Scientist: A glycine, with no side chain at all, sits among the bulky residues of one helix in this site. The target is a GIY-YIG domain-containing protein from Bacillota.

Target sequence: MKIKFFEKNGVIDEKAIMAGVYQFKIGLVGDEEDNYLLLYIGESYSMIQRCGFHLYNIFQNPTYFGLSHKHLTNDKLQLIVEIYESISFEKEISNEERDKILRDKEREVIIEKQPLSQCSANDDLRENRVEIVGSAIEQLLNKQ

Starting minibinder sequence: MTDIEKAIQELNEALEMDIEDVGKLTMADTDKLFDISMAFANGGSKEEAFRKLAEVFEAAKKR

The predicted pose of the binder on its target:
């Protein structure tokens, strides 16, 4: 699996160090992003820092994103991490107020975009997350 | 090329990681990323933050 982080015109977007909402997409290497599956929406006070943690975590526990080890080793797949919206905060903002704004925005985007690994209000679908994401990836791979 | 553009390029090169490289990341690396982000939030420059981020990922790849 290939991984691209916060790229804009082939280089990392400098806004990636800011607070904001980010997204994980997966698709075929060389395919248009419109064909990519939306996996995960997250928030952070520093998006690039949080995505470093997600790199660590995706290797340790890929099922958190609905992925399996076979996806990680498949060179036809590409994971893209992108800024959804960067957010500037005033210096005097409390951590509690900042985190509330970020969580509220994250929740709004999750409801609107319905990412495959987060689209269920039903906790029983967590094990089905791997099945849902895995089936969608197999459909992408079979369309070649 | 400006200093920040060079730092962004260094980070871009550092994040050219395959799955084997990703597997070399540790929890201690994530702690360093946190410290870098806090230094930036406390008034540090973007250039310094991006250079330090690049150092973390490059060091991980070399393990």

Colleague: That glycine is target G52, and the binder approaches the site with four helices. All structures and binding effects here are computed predictions, not experimental findings.

Scientist: The first round is L25N/F40G. Binder loop residue L25 rests on target L55 and Y56, and F40 in helix 3 on target I17. Does predicted binding survive intact?

Colleague: No, it is predicted to weaken sharply. N25 finds no steady contact, G40 only grazes I17, and the pose shifts. Stripping hydrophobic surface from two places probably loosens the fit.

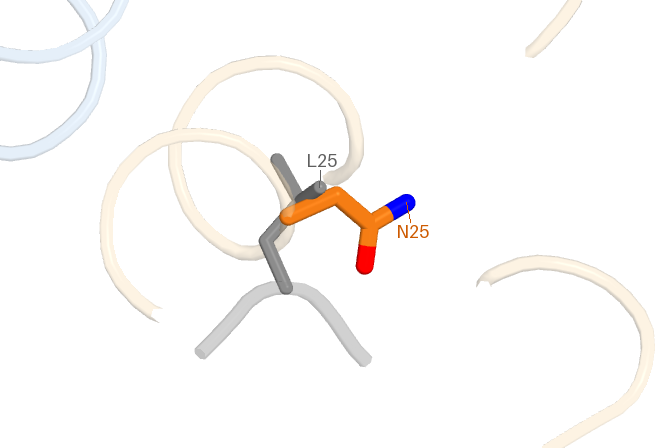
L25N, with the old binder laid onto the new pose, the old side chain gray and the new orange; target residues, blue elsewhere, are too distant to draw. Throughout, dashed lines are the polar contacts of just the one model drawn; the text counts only contacts that most of the models share.

Scientist: Is I19H/F40V favourable or unfavourable? I19 in helix 2 touches target F59 and L72, and F40 touches target I17.

Colleague: Unfavourable, by prediction. Both new residues keep those partners, but polar histidine and smaller valine may cover these greasy surfaces less well.

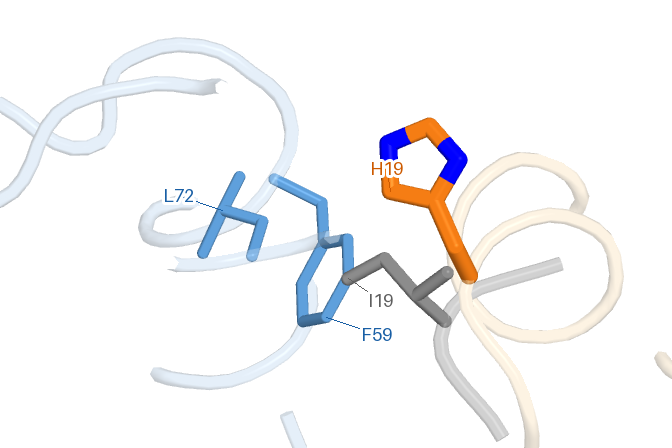
I19H beside target F59 and L72.

Scientist: Might the V22E/F50I variant be expected to bind more poorly? V22 in helix 2 meets target L55, and F50 in helix 4 meets target E14 and I17.

Colleague: Yes, much poorer binding is expected. No reliable pose emerges. Burying a charge against leucine is a plausible cost, as is losing the ring.

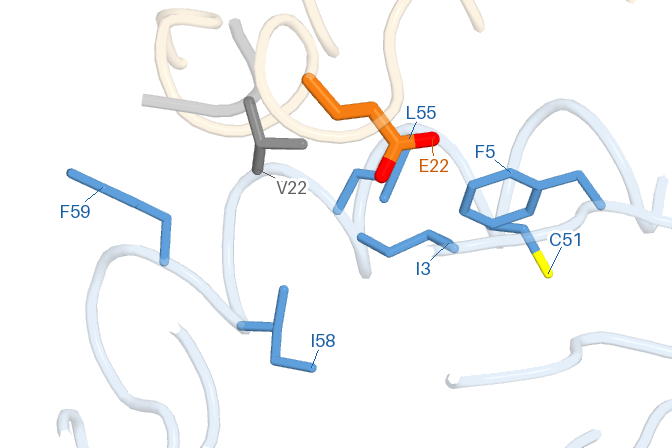
V22E laid onto the earlier pose, near target I3, F5, L55 and F59.

Scientist: Is T30H/K46I an upgrade? T30 in helix 3 touches target F53 and Y56. K46 in helix 4 touches target I17 and forms a salt bridge with target E14.

Colleague: No, it's a predicted downgrade. H30 keeps only F53, and I46 only I17. Binder L25 also leaves target L55, and binder L33 leaves target G52. Lost packing and lost charge pairing could both contribute.

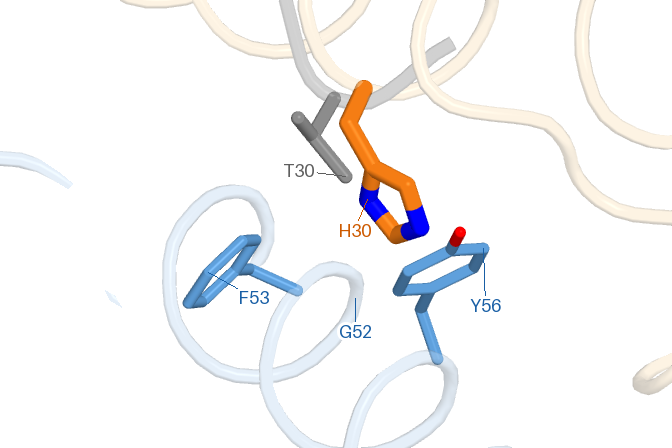
T30H beside target G52, F53 and Y56.

Scientist: F50A/F57H changes two rings in helix 4: F50, on target E14 and I17, and F57, over target G52. Is binding expected to survive?

Colleague: No, modelled binding falls steeply, leaving the pose uncertain. Alanine cannot fill a ring's space, and histidine may be too polar for the surface that glycine leaves open.

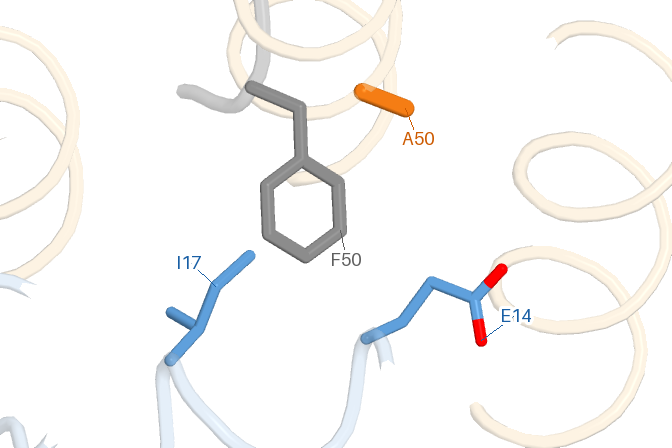
F50A beside target E14 and I17.

Scientist: S37 in helix 3 hydrogen-bonds to target S46 and touches target Q49, while F40 covers target I17. Is S37Y/F40Y favourable or unfavourable?

Colleague: Strongly unfavourable in the predictions. The binder cannot be placed with confidence. Tyrosine may crowd the serine's spot, and the extra hydroxyl at 40 offers isoleucine nothing.

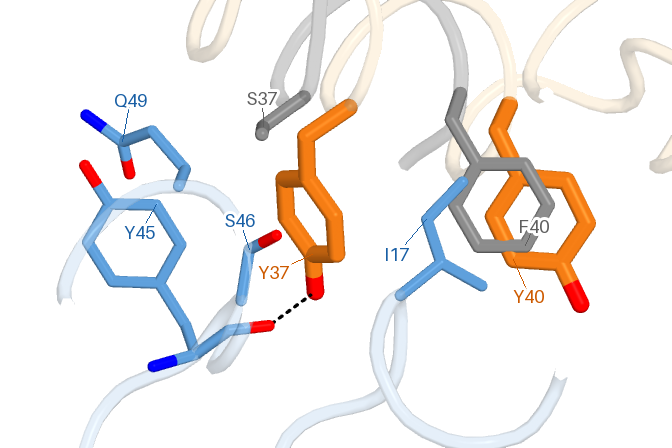
S37Y/F40Y with target I17, Y45, S46 and Q49.

Scientist: Would the N12L/F34I variant be predicted to bind more poorly? N12 in helix 1 lies against target I12 and hydrogen-bonds to its backbone. F34 in helix 3 meets target Y45.

Colleague: Yes, far weaker binding is expected, with no dependable pose. Leucine's side chain cannot make that hydrogen bond, though branched isoleucine at 34 may share the blame.

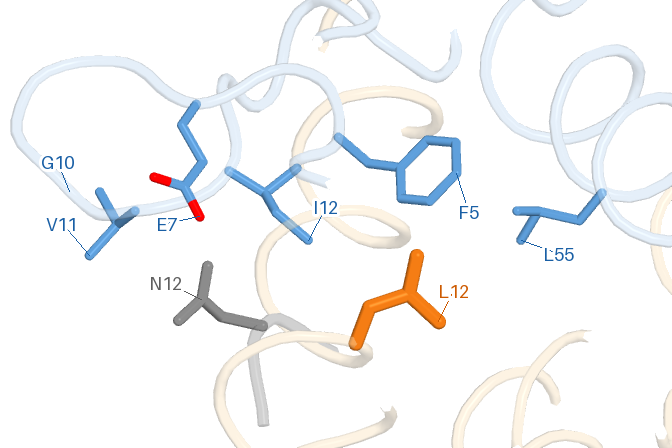
N12L laid onto the earlier pose, near target F5, V11 and I12.

Scientist: Is I8R/F57I an upgrade over the running best? I8 in helix 1 contacts target I12 and E14, and F57 covers target G52.

Colleague: No, it's a large computed downgrade, and the placement is unclear. Arginine could in principle pair with E14, but any such benefit seems outweighed by disturbing two hydrophobic positions.

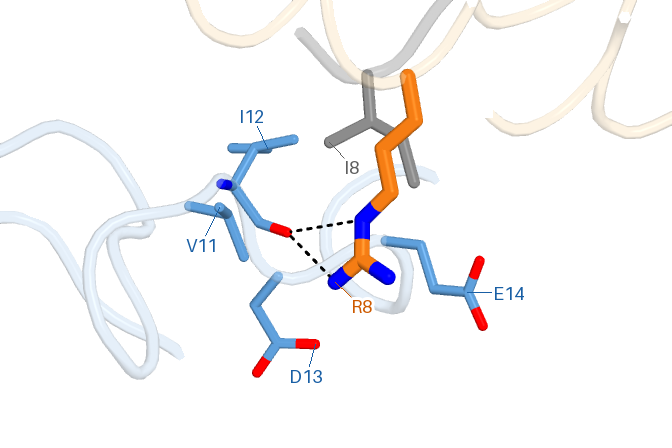
I8R beside target V11, I12, D13 and E14.

Scientist: Does modelled binding withstand V22T/F50L? Again, V22 meets target L55, and F50 meets target E14 and I17.

Colleague: No, it is predicted to weaken greatly. T22 still touches L55, though binder L25 no longer does. L50 keeps E14, which binder K46 now also leans on, but loses I17. A hydroxyl on a greasy patch, a shorter reach at 50, or both may be responsible.

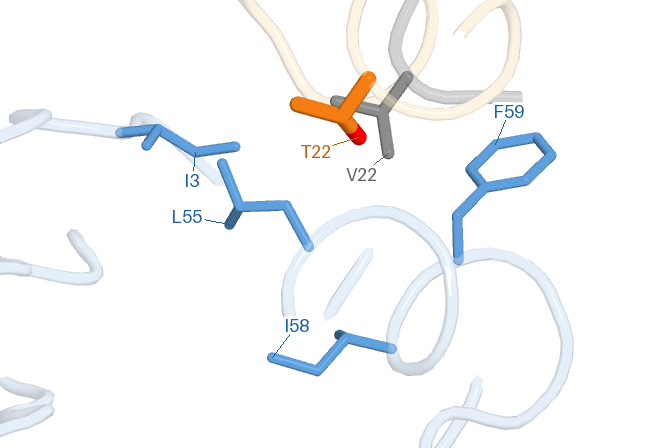
V22T beside target I3, L55, I58 and F59.

Scientist: F34 rests on target Y45, and A49 in helix 4 just brushes target I17. Is F34L/A49S favourable or unfavourable?

Colleague: Neither; it looks neutral in the predictions, so the starting design remains the running best. L34 skims target Y45 and Q49, S49 still brushes I17, and binder S37 gains a hydrogen bond to Y45. The ring at 34 seems dispensable here.

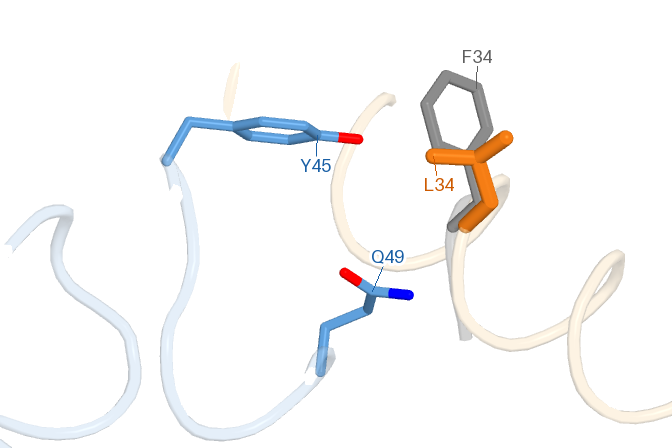
F34L beside target Y45 and Q49.

Scientist: Is the T26M/F34Y variant expected to bind more poorly? Loop residue T26 hardly reaches target Y56, and F34 sits on target Y45.

Colleague: Yes, much poorer binding is predicted. With no trustworthy pose, contacts cannot explain why. Methionine might reshape the loop, or tyrosine's hydroxyl might fit badly.

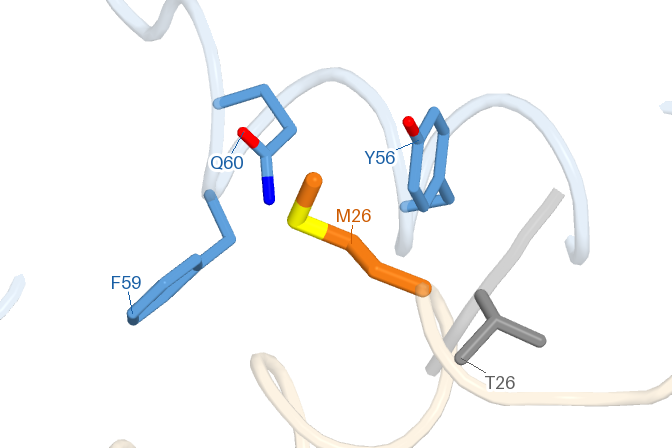
T26M laid onto the earlier pose, near target Y56, F59 and Q60.

Scientist: Is V22G/L33I an upgrade? V22 contacts target L55, and L33 in helix 3 lies over target Q49 and G52.

Colleague: No, it's a severe predicted downgrade, without a settled pose. Glycine removes packing surface and tends to loosen helices, while isoleucine's early branch may sit awkwardly over G52.

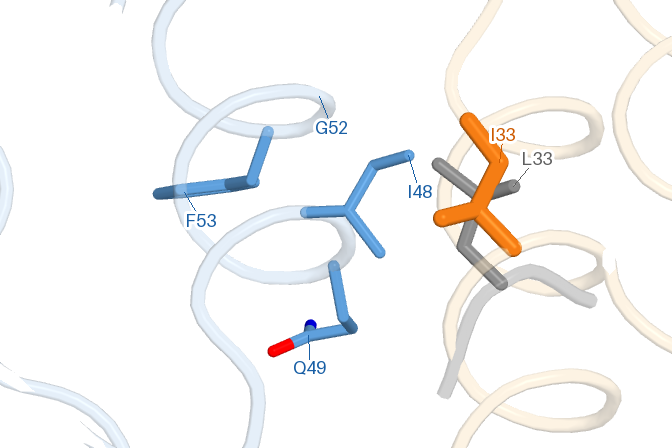
L33I beside target I48, Q49, G52 and F53.

Scientist: With I8 on target I12 and E14, and F57 on target G52, does predicted binding survive I8A/F57R intact?

Colleague: No, computed binding drops heavily, and the arrangement is doubtful. Shrinking one hydrophobic side chain and giving another a charge could harm the interface or the binder's own core.

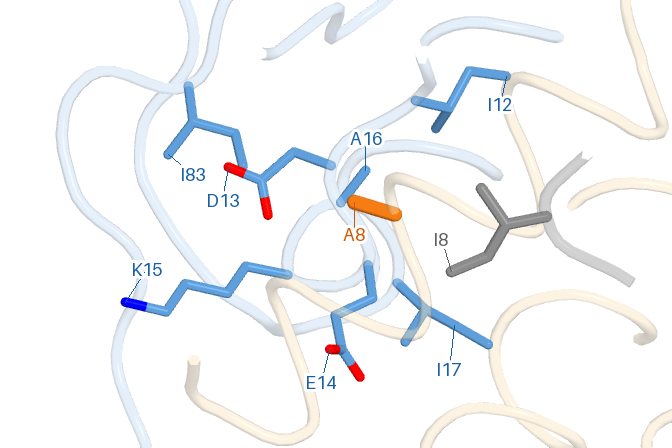
I8A laid onto the earlier pose, near target I12, E14 and I17.

Scientist: Loop residue M17 only grazes target L55, and F40 rests on target I17. Is M17F/F40R favourable or unfavourable?

Colleague: Favourable, by prediction, and it becomes the running best. F17 nestles against target I3, F5 and L55, while R40 scarcely reaches I17. Binder S37 gains packing and a hydrogen bond with target Y45. Binder I8 leaves target I12, binder L25 leaves L55, and the K46 salt bridge breaks. The new ring's hydrophobic contacts plausibly outweigh those losses, though both replacements arrive together.

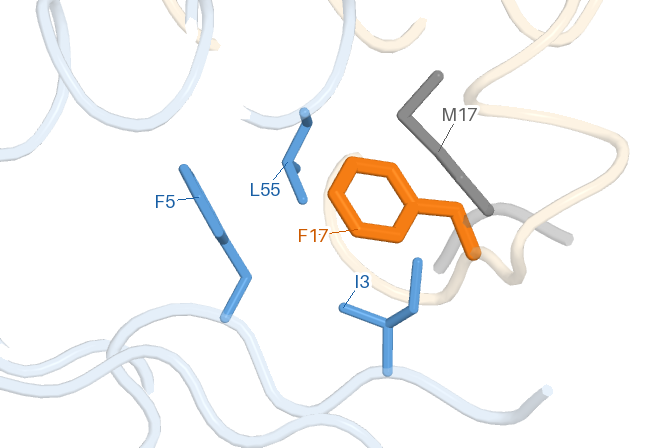
M17F beside target I3, F5 and L55.

Scientist: On that design, might the R40F/E47A variant be expected to bind more poorly? R40 skims target I17, and E47 in helix 4 has no steady target contact.

Colleague: No; it is predicted to bind better, and it is the new running best. F40 covers I17 again, and binder F34 reaches target Q49. K46 regains its salt bridge but leaves I17, and S37 loses its packing against target Y45. A ring probably suits I17 better than a charge does. A47 makes no steady contact, but could help indirectly by stabilising its helix.

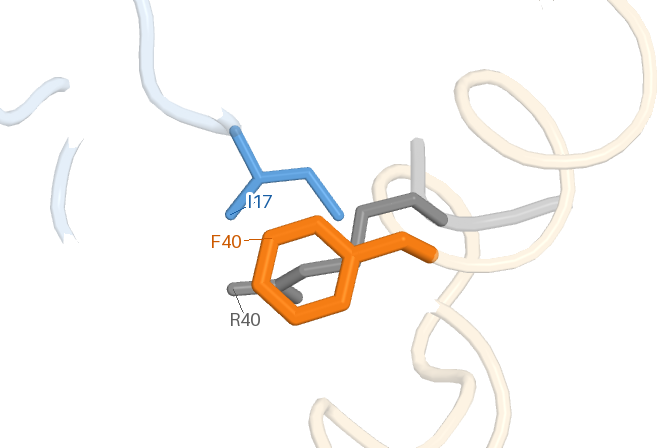
R40F beside target I17.

Scientist: Is L15R/K46E an upgrade over the running best? L15 in helix 1 touches target F5 and I12, and K46 pairs with target E14.

Colleague: No, it's a major predicted downgrade, with no convincing pose. Arginine would bring charge into a hydrophobic patch, and glutamate would likely repel E14.

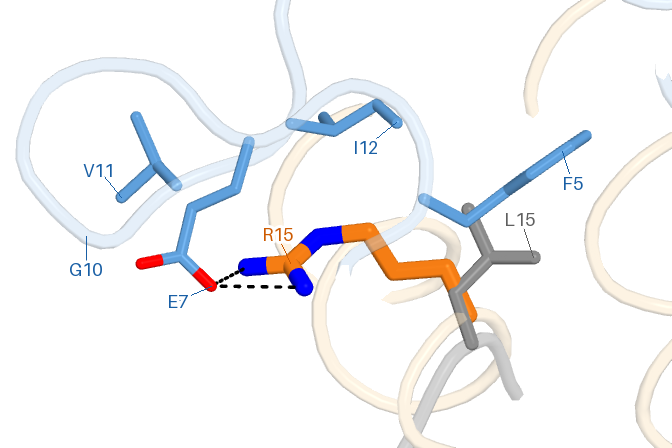
L15R near target F5, E7, V11 and I12.

Scientist: Which design is best overall?

Colleague: The one carrying M17F/E47A, with F40 restored. It is predicted to bind far better than the start, and its modelled interface is confident.

Final sequence: MTDIEKAIQELNEALEFDIEDVGKLTMADTDKLFDISMAFANGGSKAEAFRKLAEVFEAAKKR

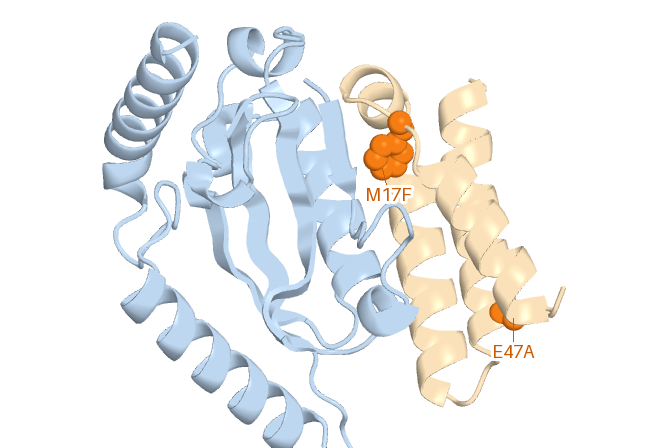
The final complex, with the target pale blue, the binder pale orange and the M17F/E47A side chains as orange spheres.

Scientist: So what does this target want from a binder?

Colleague: The predictions favour broad hydrophobic coverage. Binder F17 supplies a ring for target I3, F5 and L55, and nonpolar binder I19 and V22 extend that patch toward target F59 and L72. Binder I8, L11 and L15 surround target I12, binder F40 and F50 cover target I17, and binder L33 lies over target G52. Binder M27 and T30 meet target F53 and Y56.

The favoured design also has a few polar links: binder N12 to the backbone of target I12, a small serine at 37 to target Y45, and lysine at 46 to target E14.

The predictions argue against charge at binder positions 8, 15, 22 and 57, an acid at 46, bulk at 37, a polar or missing side chain at 22, and losing the rings at 50 and 57. Because the replacements come in pairs, each warning about a single position remains an inference.